# Designing a minibinder against a gamma-glutamylcyclotransferase family protein

The surface covered by the binder combined two kinds of chemistry: a largely nonpolar patch on the target's helices, and neighboring loops where charged side chains surrounded a phenylalanine. The target was a gamma-glutamylcyclotransferase family protein from Sporomusaceae, possibly one domain of it, and the binder was a helical protein of 93 residues.

Target sequence: MKTIVGSAECLVFVYGTLQEGQANEKVAASYVQKRWRGRIKGRLYHLTDRGYPAVLLEEEGVVWGECLQLKQPEKALQALDALEEYFGPDDVRNEYDRRRCLVCSDDGQEWKAYVYVWPQGKSLPKKTTVLPEGCWPAKRQIQRPPACLL

Starting binder sequence: NYEKLKKEMKRELEELFGDNELIDFLEKLLDLPVFNSDFVKKLRRQLKREADYLIEKIKKSGGSKKEIDFVKELEKRGDKLLKKYEKKLEKLD

Co-folded model of the target and the binder:
């Protein structure tokens, strides 16, 4: 009998290109056991010249996304760290920091999860747009641009 | 076609960088199951950051201008190579 099943320590909240249907979903896909919609506190930005979003956890707002329960957590996090360019705590090379956040689901349940967020004290790029509804990509009534997939 | 381009790019990068420290981050990223023009743009940005980081380490350790210039030349050639593939991928994306 395994007691590690359902452990919350291998949860990752994703709000950008790792989401289902988005360009980098494949990076996590083989590791995903469960996926459900949720939200975290923070402020969501779109980085126009980069084509992907960033969250500032210390700013007010709501960010919608997906909570992923991952199998093989060491390998899964290694792949995600590589994609998100996270080299470890306080590394000046980091594009994103990996931090912990509180994820709330639609039914009110809460979990602690990892999240990749813009590092504290790092300036955002020049072409950056706030996404006030907290959804990436920004909602469209007609059509979303297709992801650039292989 | 994407798989072929990825293999060609990887081979050229390995020939250019050899066993220089700059190849290490590229190998990790190239093992991921994604390859498109946006991904190559990410590689170009990270190459610049890795090169700048390595140059600062060389300066702090008392390294020579020759060592610094070598890293700068590898970055320049690596960026040009990645830009070539970024443009090829933009036609497919």
């Amino acid at each position: 009998m395994k007691t590690i099943v359902g452990s919350a320590e291998c949860l990752v909240f994703v709000y950008g290109t790792l989401q289902e249907g988005q360009a980098n979903e494949k990076v996590a896909a083989s590791y995903v056991q469960k996926r459900w919609r949720g939200r975290i506190k923070g402020r969501l930005y779109h980085l126009t010249d980069r084509g992907y979003p960033a969250v500032l956890l210390e700013e007010e707002g709501v960010v919608w996304g997906e909570c992923l329960q991952l199998k093989q957590p060491e390998k899964a996090l290694q792949a995600l760290d590589a994609l998100e360019e996270y080299f470890g705590p306080d590394d000046v090379r980091n594009e994103y920091d990996r931090r912990r956040c509180l994820v709330c689901s639609d039914d009110g349940q809460e979990w602690k999860a990892y999240v990749y967020v813009w590092p504290q004290g790092k300036s955002l790029p020049k072409k950056t747009t706030v996404l006030p509804e907290g959804c990436w990509p920004a909602k469209r009534q007609i059509q979303r641009p297709p992801a650039c997939l292989l | 076609n994407y798989e072929k381009l990825k293999k060609e790019m990887k081979r050229e990068l390995e020939e250019l960088f050899g066993d220089n420290e700059l190849i290490d981050f590229l190998e990790k990223l190239l093992d991921l199951p994604v390859f498109n023009s946006d991904f190559v743009k990410k590689l170009r940005r990270q190459l610049k950051r890795e090169a700048d980081y390595l140059i600062e380490k060389i300066k702090k350790s008392g390294g020579s201008k020759k060592e610094i210039d070598f890293v700068k030349e590898l970055e320049k050639r690596g960026d040009k190579l990645l830009k070539k593939y970024e443009k090829k991928l933009e036609k497919l994306d």

All structures and binding outcomes here were computed, and none was measured in the lab. Each candidate was built on the baseline, meaning the best design so far, and compared with it.

At the start, the binder's Leu32, Pro33 and Val34 formed a loop against the target's helical patch: Lys26, Val27, Ala79, Ala82 and Leu83. The binder's third helix ran past the target's Arg50, Tyr52, Glu85, Phe87, Val92, Arg93 and Glu95.

## Leu43Met + Gln46Met

Leu43Met + Gln46Met gave a better predicted binder and became the baseline. In the binder's third helix, position 43 made no steady target contact with either side chain. Gln46 had rested against the target's Glu85 and Phe87, whereas Met46 kept only Glu85.

The binder's Arg45 gained salt bridges to the target's Glu85 and Glu95, although some packing by binder residues Leu29, Lys42 and Arg45 disappeared. Better charge pairing may have helped, but neither change could be credited alone.

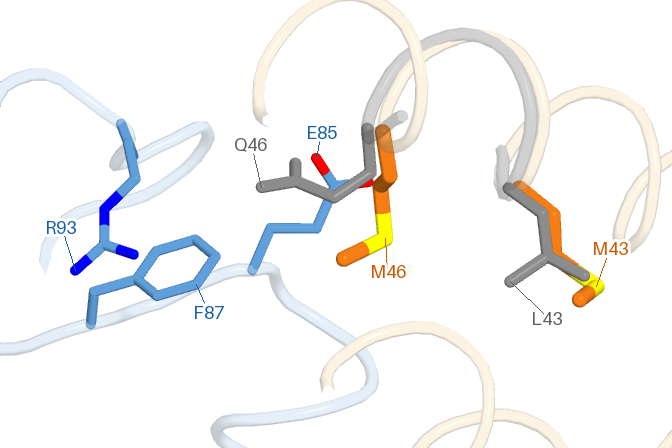
Gln46Met and Leu43Met near the target's Glu85, Phe87 and Arg93, with old side chains in gray, new ones in orange and target residues in blue. In every panel, a dashed line is a polar contact in that particular model; the description keeps to bonds found in a majority of the models.

## Pro33Gly + Lys41His + Tyr53Ile

Predicted affinity fell sharply with Pro33Gly + Lys41His + Tyr53Ile, and the baseline stood. The candidate could not be placed reliably on the target. Pro33 had lain against the target's Lys26 and Val27, and Tyr53 against Val92 and Arg93, while Lys41 only grazed Asp49. A more flexible loop or the missing aromatic ring could each have been responsible.

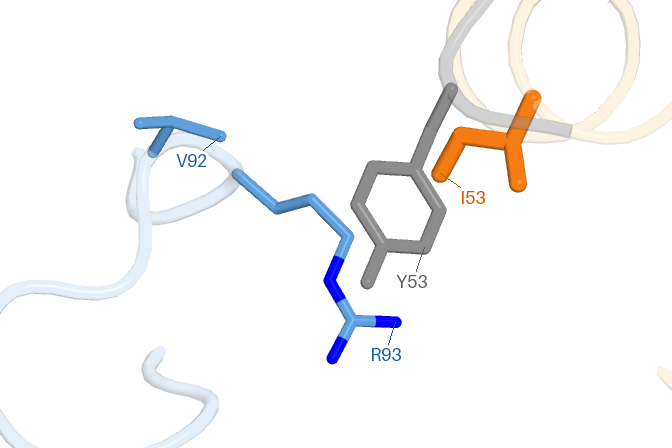
Tyr53Ile beside the target's Val92 and Arg93.

## Phe25Gln

Phe25Gln raised predicted affinity and was carried forward. Phe25, in the binder's second helix, had no lasting target contact, but glutamine reached the target's Phe87. The binder's Leu32 also picked up contact with the target's Ala82, while Arg45 lost its new salt bridges, so these were evidently dispensable. A flexible, polar side chain may have suited the charged surroundings of Phe87 better than a rigid ring.

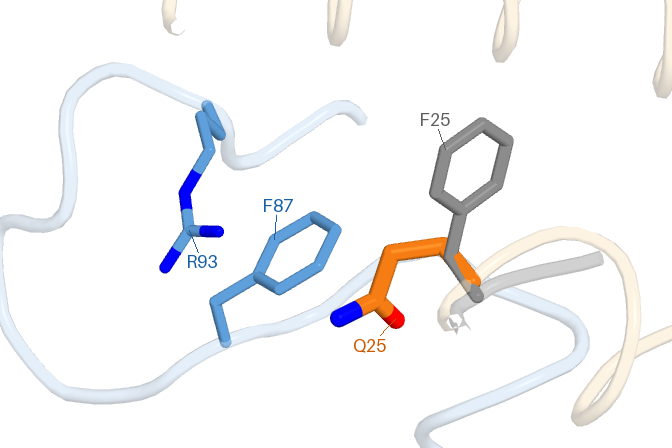
Phe25Gln with the target's Phe87 and Arg93.

## Ser61Glu

Ser61Glu was predicted to be tolerated, ranking about level with the baseline, and was not kept. Neither side chain at this third-helix position engaged the target, so the added charge had no apparent partner.

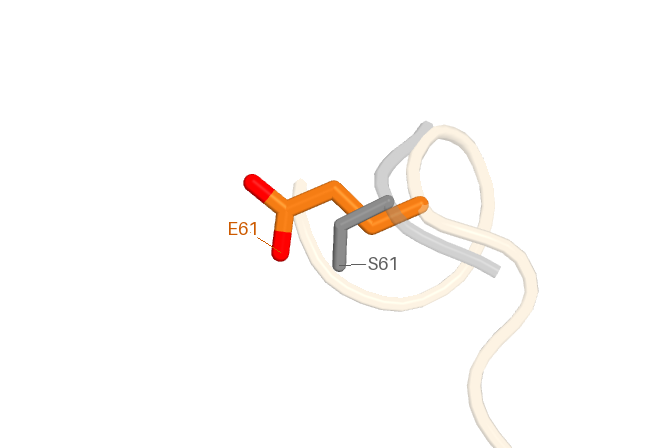
Ser61Glu, with no target residue close enough to be drawn.

## Met46Trp

Met46Trp made a poorer predicted binder, so methionine stayed. Both side chains leaned on the target's Glu85. With tryptophan, the binder's Lys42 gained packing against the target's Leu83, but Leu32 lost Ala82 and Arg49 lost its packing against Arg93. The bulky ring probably disturbed the fit on either side.

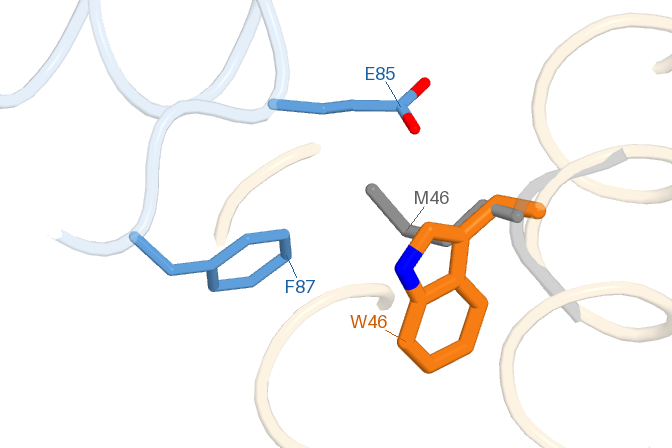
Met46Trp near the target's Glu85 and Phe87.

## Gln25Lys + Lys28Arg + Lys42His

Gln25Lys + Lys28Arg + Lys42His ranked far lower and was discarded. No dependable binding arrangement emerged. In the baseline, Gln25 touched the target's Phe87, Lys28 brushed Ala82, and Lys42 made a hydrogen bond to the Leu83 backbone and a salt bridge to Glu85. Histidine, shorter and mostly neutral, would struggle to replace that lysine, although the other changes may have contributed.

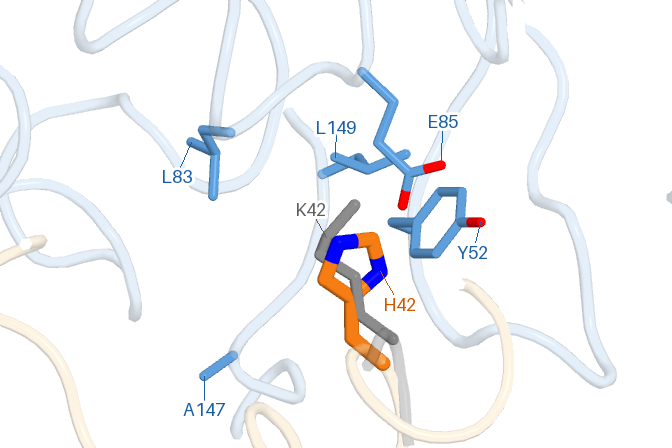
Lys42His among the target's Tyr52, Leu83, Glu85, Ala147 and Leu149.

## Tyr53Arg

Tyr53Arg alone was predicted to be severely damaging, and tyrosine was retained. Near the end of the binder's third helix, tyrosine had covered the target's Val92 and Arg93. Arginine touched only Arg93, bringing two positive charges together.

The binder's Glu50 lost its salt bridge to Arg93, Arg49 lost its hydrogen bond to that residue's backbone, and Pro33 came away from the target's Lys26. The binder's Met46 did gain contact with Phe87. Repulsion and the missing ring together plausibly unsettled the interface.

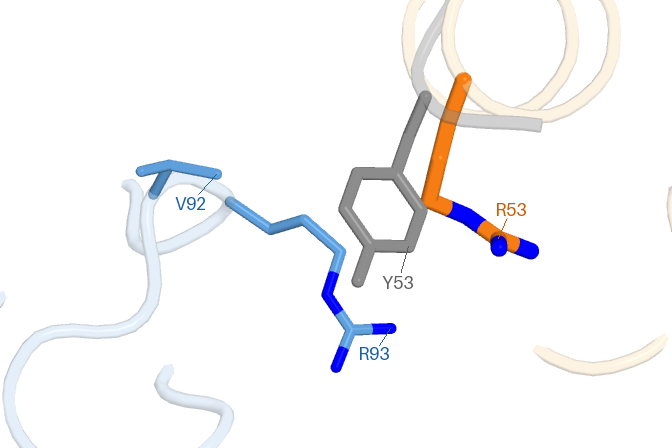
Tyr53Arg beside the target's Val92 and Arg93.

## Leu29Glu

With Leu29Glu, predicted affinity was much lower, and the baseline was unchanged. Leu29, in the binder's second helix, had only skimmed the target's Ala82 and Leu83, and the candidate had no trustworthy placement. Losing such light contact seemed an unlikely explanation. More probably, the carboxylate was repelled by the target's Glu85 and nearby backbone carbonyl oxygens.

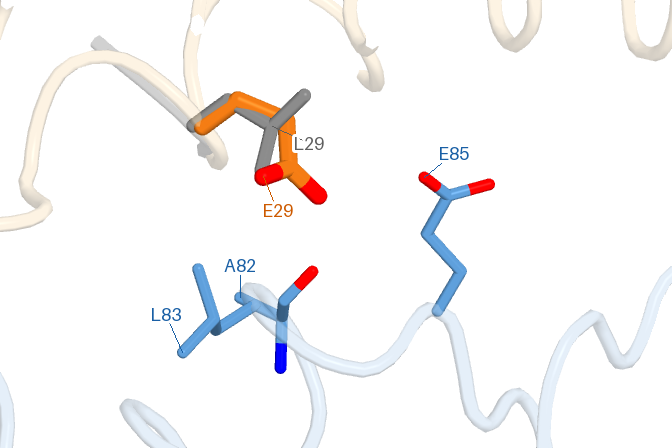
Leu29Glu laid onto the baseline's pose, near the target's Ala82, Leu83 and Glu85.

## Lys42Met + Tyr53Glu

Lys42Met + Tyr53Glu was a far poorer predicted binder and was dropped. Its position on the target was uncertain. Methionine could not reproduce lysine's polar bonds to the target's Leu83 and Glu85. Glutamate might in principle have paired with the target's Arg93, but it removed the ring covering that residue and Val92. The two effects could not be separated.

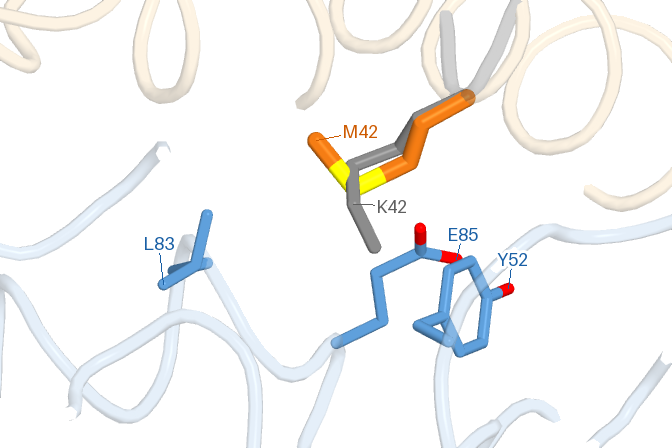
Lys42Met laid onto the baseline's pose, with the target's Tyr52, Leu83 and Glu85.

## Leu29Lys

Leu29Lys was predicted to be advantageous and entered the baseline. Where leucine had made glancing contact, lysine donated hydrogen bonds to the backbone of the target's Ala82 and Leu83, and formed packing contact and a salt bridge with Glu85. The binder's Lys42 gave up its own bridge to Glu85 and settled against the target's Tyr52.

Carbonyl oxygens near the end of a helix often welcome a positive group. That chemistry would explain why lysine and glutamate had opposite effects here.

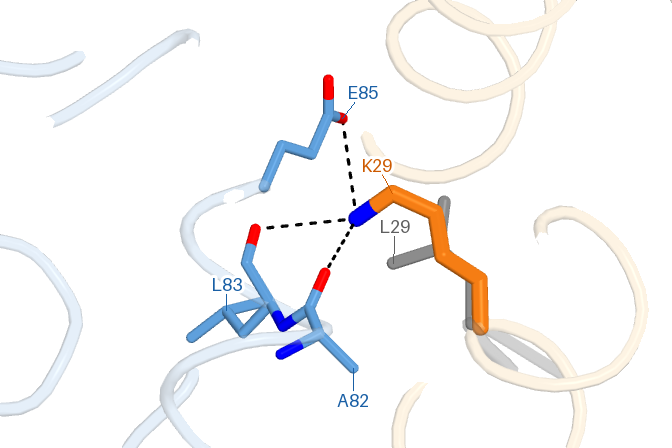
Leu29Lys with the target's Ala82, Leu83 and Glu85.

## Gln25Leu + Lys42Leu

Gln25Leu + Lys42Leu brought a steep fall in predicted affinity and was rejected. No reliable complex was obtained. Gln25 had contacted the target's Phe87, while Lys42 had packed against Tyr52 and bonded to the Leu83 backbone. Leucine's side chain cannot donate that hydrogen bond, a possible cause, though position 25 might also have mattered.

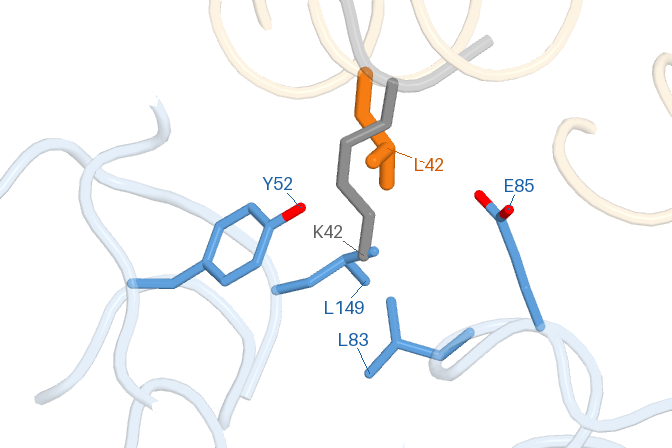
Lys42Leu among the target's Tyr52, Leu83, Glu85 and Leu149.

## Lys28Leu + Lys29Leu + Lys42Ala

The candidate carrying Lys28Leu + Lys29Leu + Lys42Ala ranked far below the baseline and was set aside. It lacked a convincing binding mode. Lys28 had been marginal to the interface, but Lys29 and Lys42 had supplied amino groups to the target's Ala82–Glu85 stretch. Leucine at 29 had bound in earlier predictions, so that reversal alone seemed insufficient to explain the collapse.

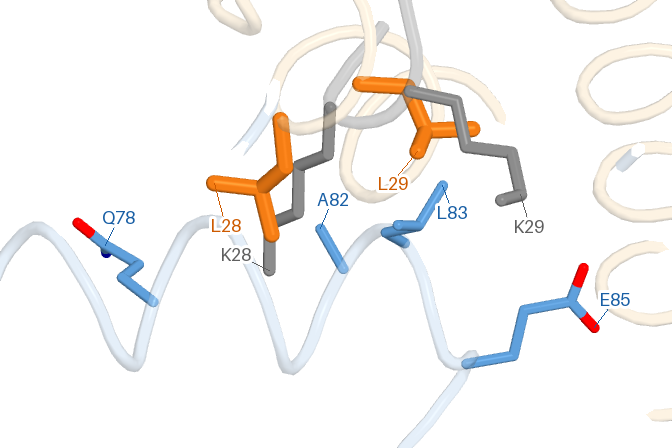
Lys29Leu and Lys28Leu near the target's Gln78, Ala82, Leu83 and Glu85.

## Val71Ile

Val71Ile left predicted affinity essentially unchanged and was not adopted. This conservative change lay in the binder's fourth helix, where neither residue had a persistent contact with the target.

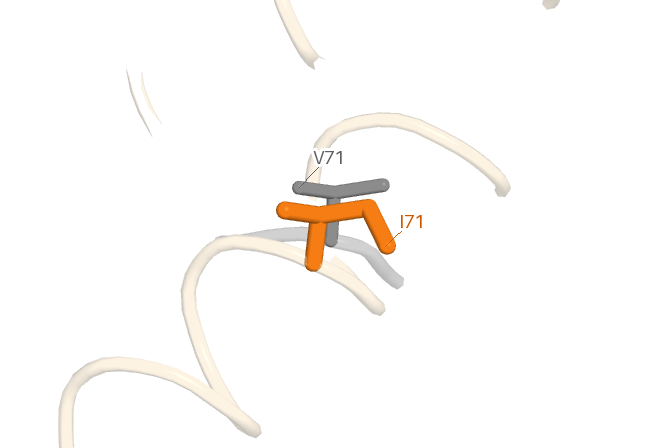
Val71Ile, with no target residue within drawing range.

## Lys42Ala + Arg49Trp + Tyr53His

Lys42Ala + Arg49Trp + Tyr53His was predicted to be highly damaging and was not retained. The binder's placement again became unreliable. Arg49 had formed a salt bridge with the target's Glu85, packed against Phe87 and Arg93, and hydrogen-bonded to the Arg93 backbone. Tryptophan offered no positive charge, alanine removed Lys42's bond to the target's Leu83, and histidine put a smaller ring by Val92. Any of these might have been costly.

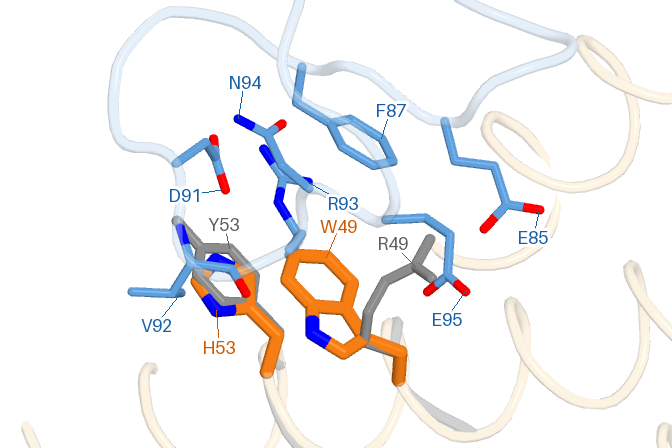
Arg49Trp and Tyr53His laid onto the baseline's pose, near the target's Glu85, Phe87 and Asp91 through Glu95.

## Met9Leu + Leu22Ala + Glu75Lys

Met9Leu + Leu22Ala + Glu75Lys ranked higher and became the baseline. These positions, in the binder's first, second and fourth helices, had no steady target contact before or after. The binder's Met46 gained packing against the target's Phe87. A subtle shift within the helical bundle was conceivable, but the contacts did not explain the gain or single out a change.

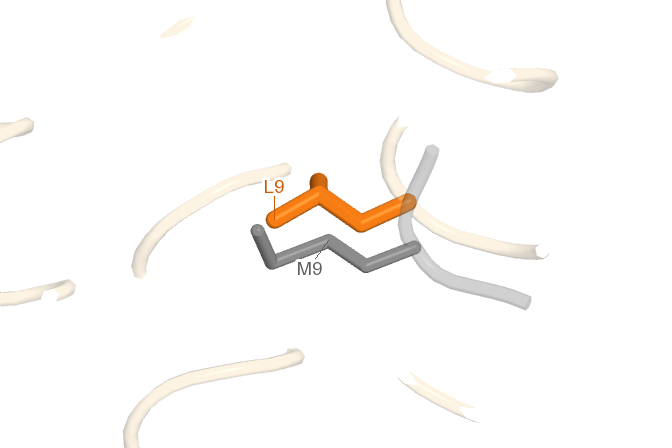
Met9Leu, with no target residue near enough to be shown.

## What the target wants from a binder

That last candidate was the best overall, a far better predicted binder than the start, with a confidently modelled interface. It carried Met9Leu + Leu22Ala + Phe25Gln + Leu29Lys + Leu43Met + Gln46Met + Glu75Lys.

Final binder sequence: NYEKLKKELKRELEELFGDNEAIDQLEKKLDLPVFNSDFVKKMRRMLKREADYLIEKIKKSGGSKKEIDFVKELKKRGDKLLKKYEKKLEKLD

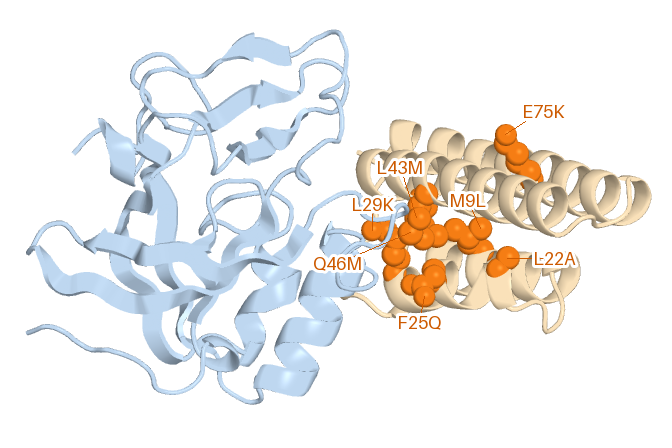
The final complex, with the target in pale blue, the binder in pale orange and side chains that differ from the start as orange spheres.

The predictions favored positive hydrogen-bond donors facing the target's Ala82, Leu83 and Glu85: lysine at binder position 29, and probably at 42. Every candidate lacking Lys42 ranked far lower, but each also carried other changes.

Near the target's Phe87, they favored flexible side chains, with glutamine preferred to phenylalanine at binder position 25 and methionine to tryptophan at 46. Against the target's Val92 and Arg93, no candidate replacing the binder's Tyr53 came close to its baseline.

Other modelled contacts were retained without being tested singly. The binder's nonpolar Leu32–Val34 loop covered the helical patch, and Arg45 hydrogen-bonded to the target's Tyr52 despite sitting close to Arg50. The binder's Arg49 paired with the target's Glu85 and Glu95, and its Glu50 with Arg93.

The predictions argued against negative charge at binder position 29, a bulky ring at 46, arginine at 53, and combinations that removed the polar bonds to the target's backbone.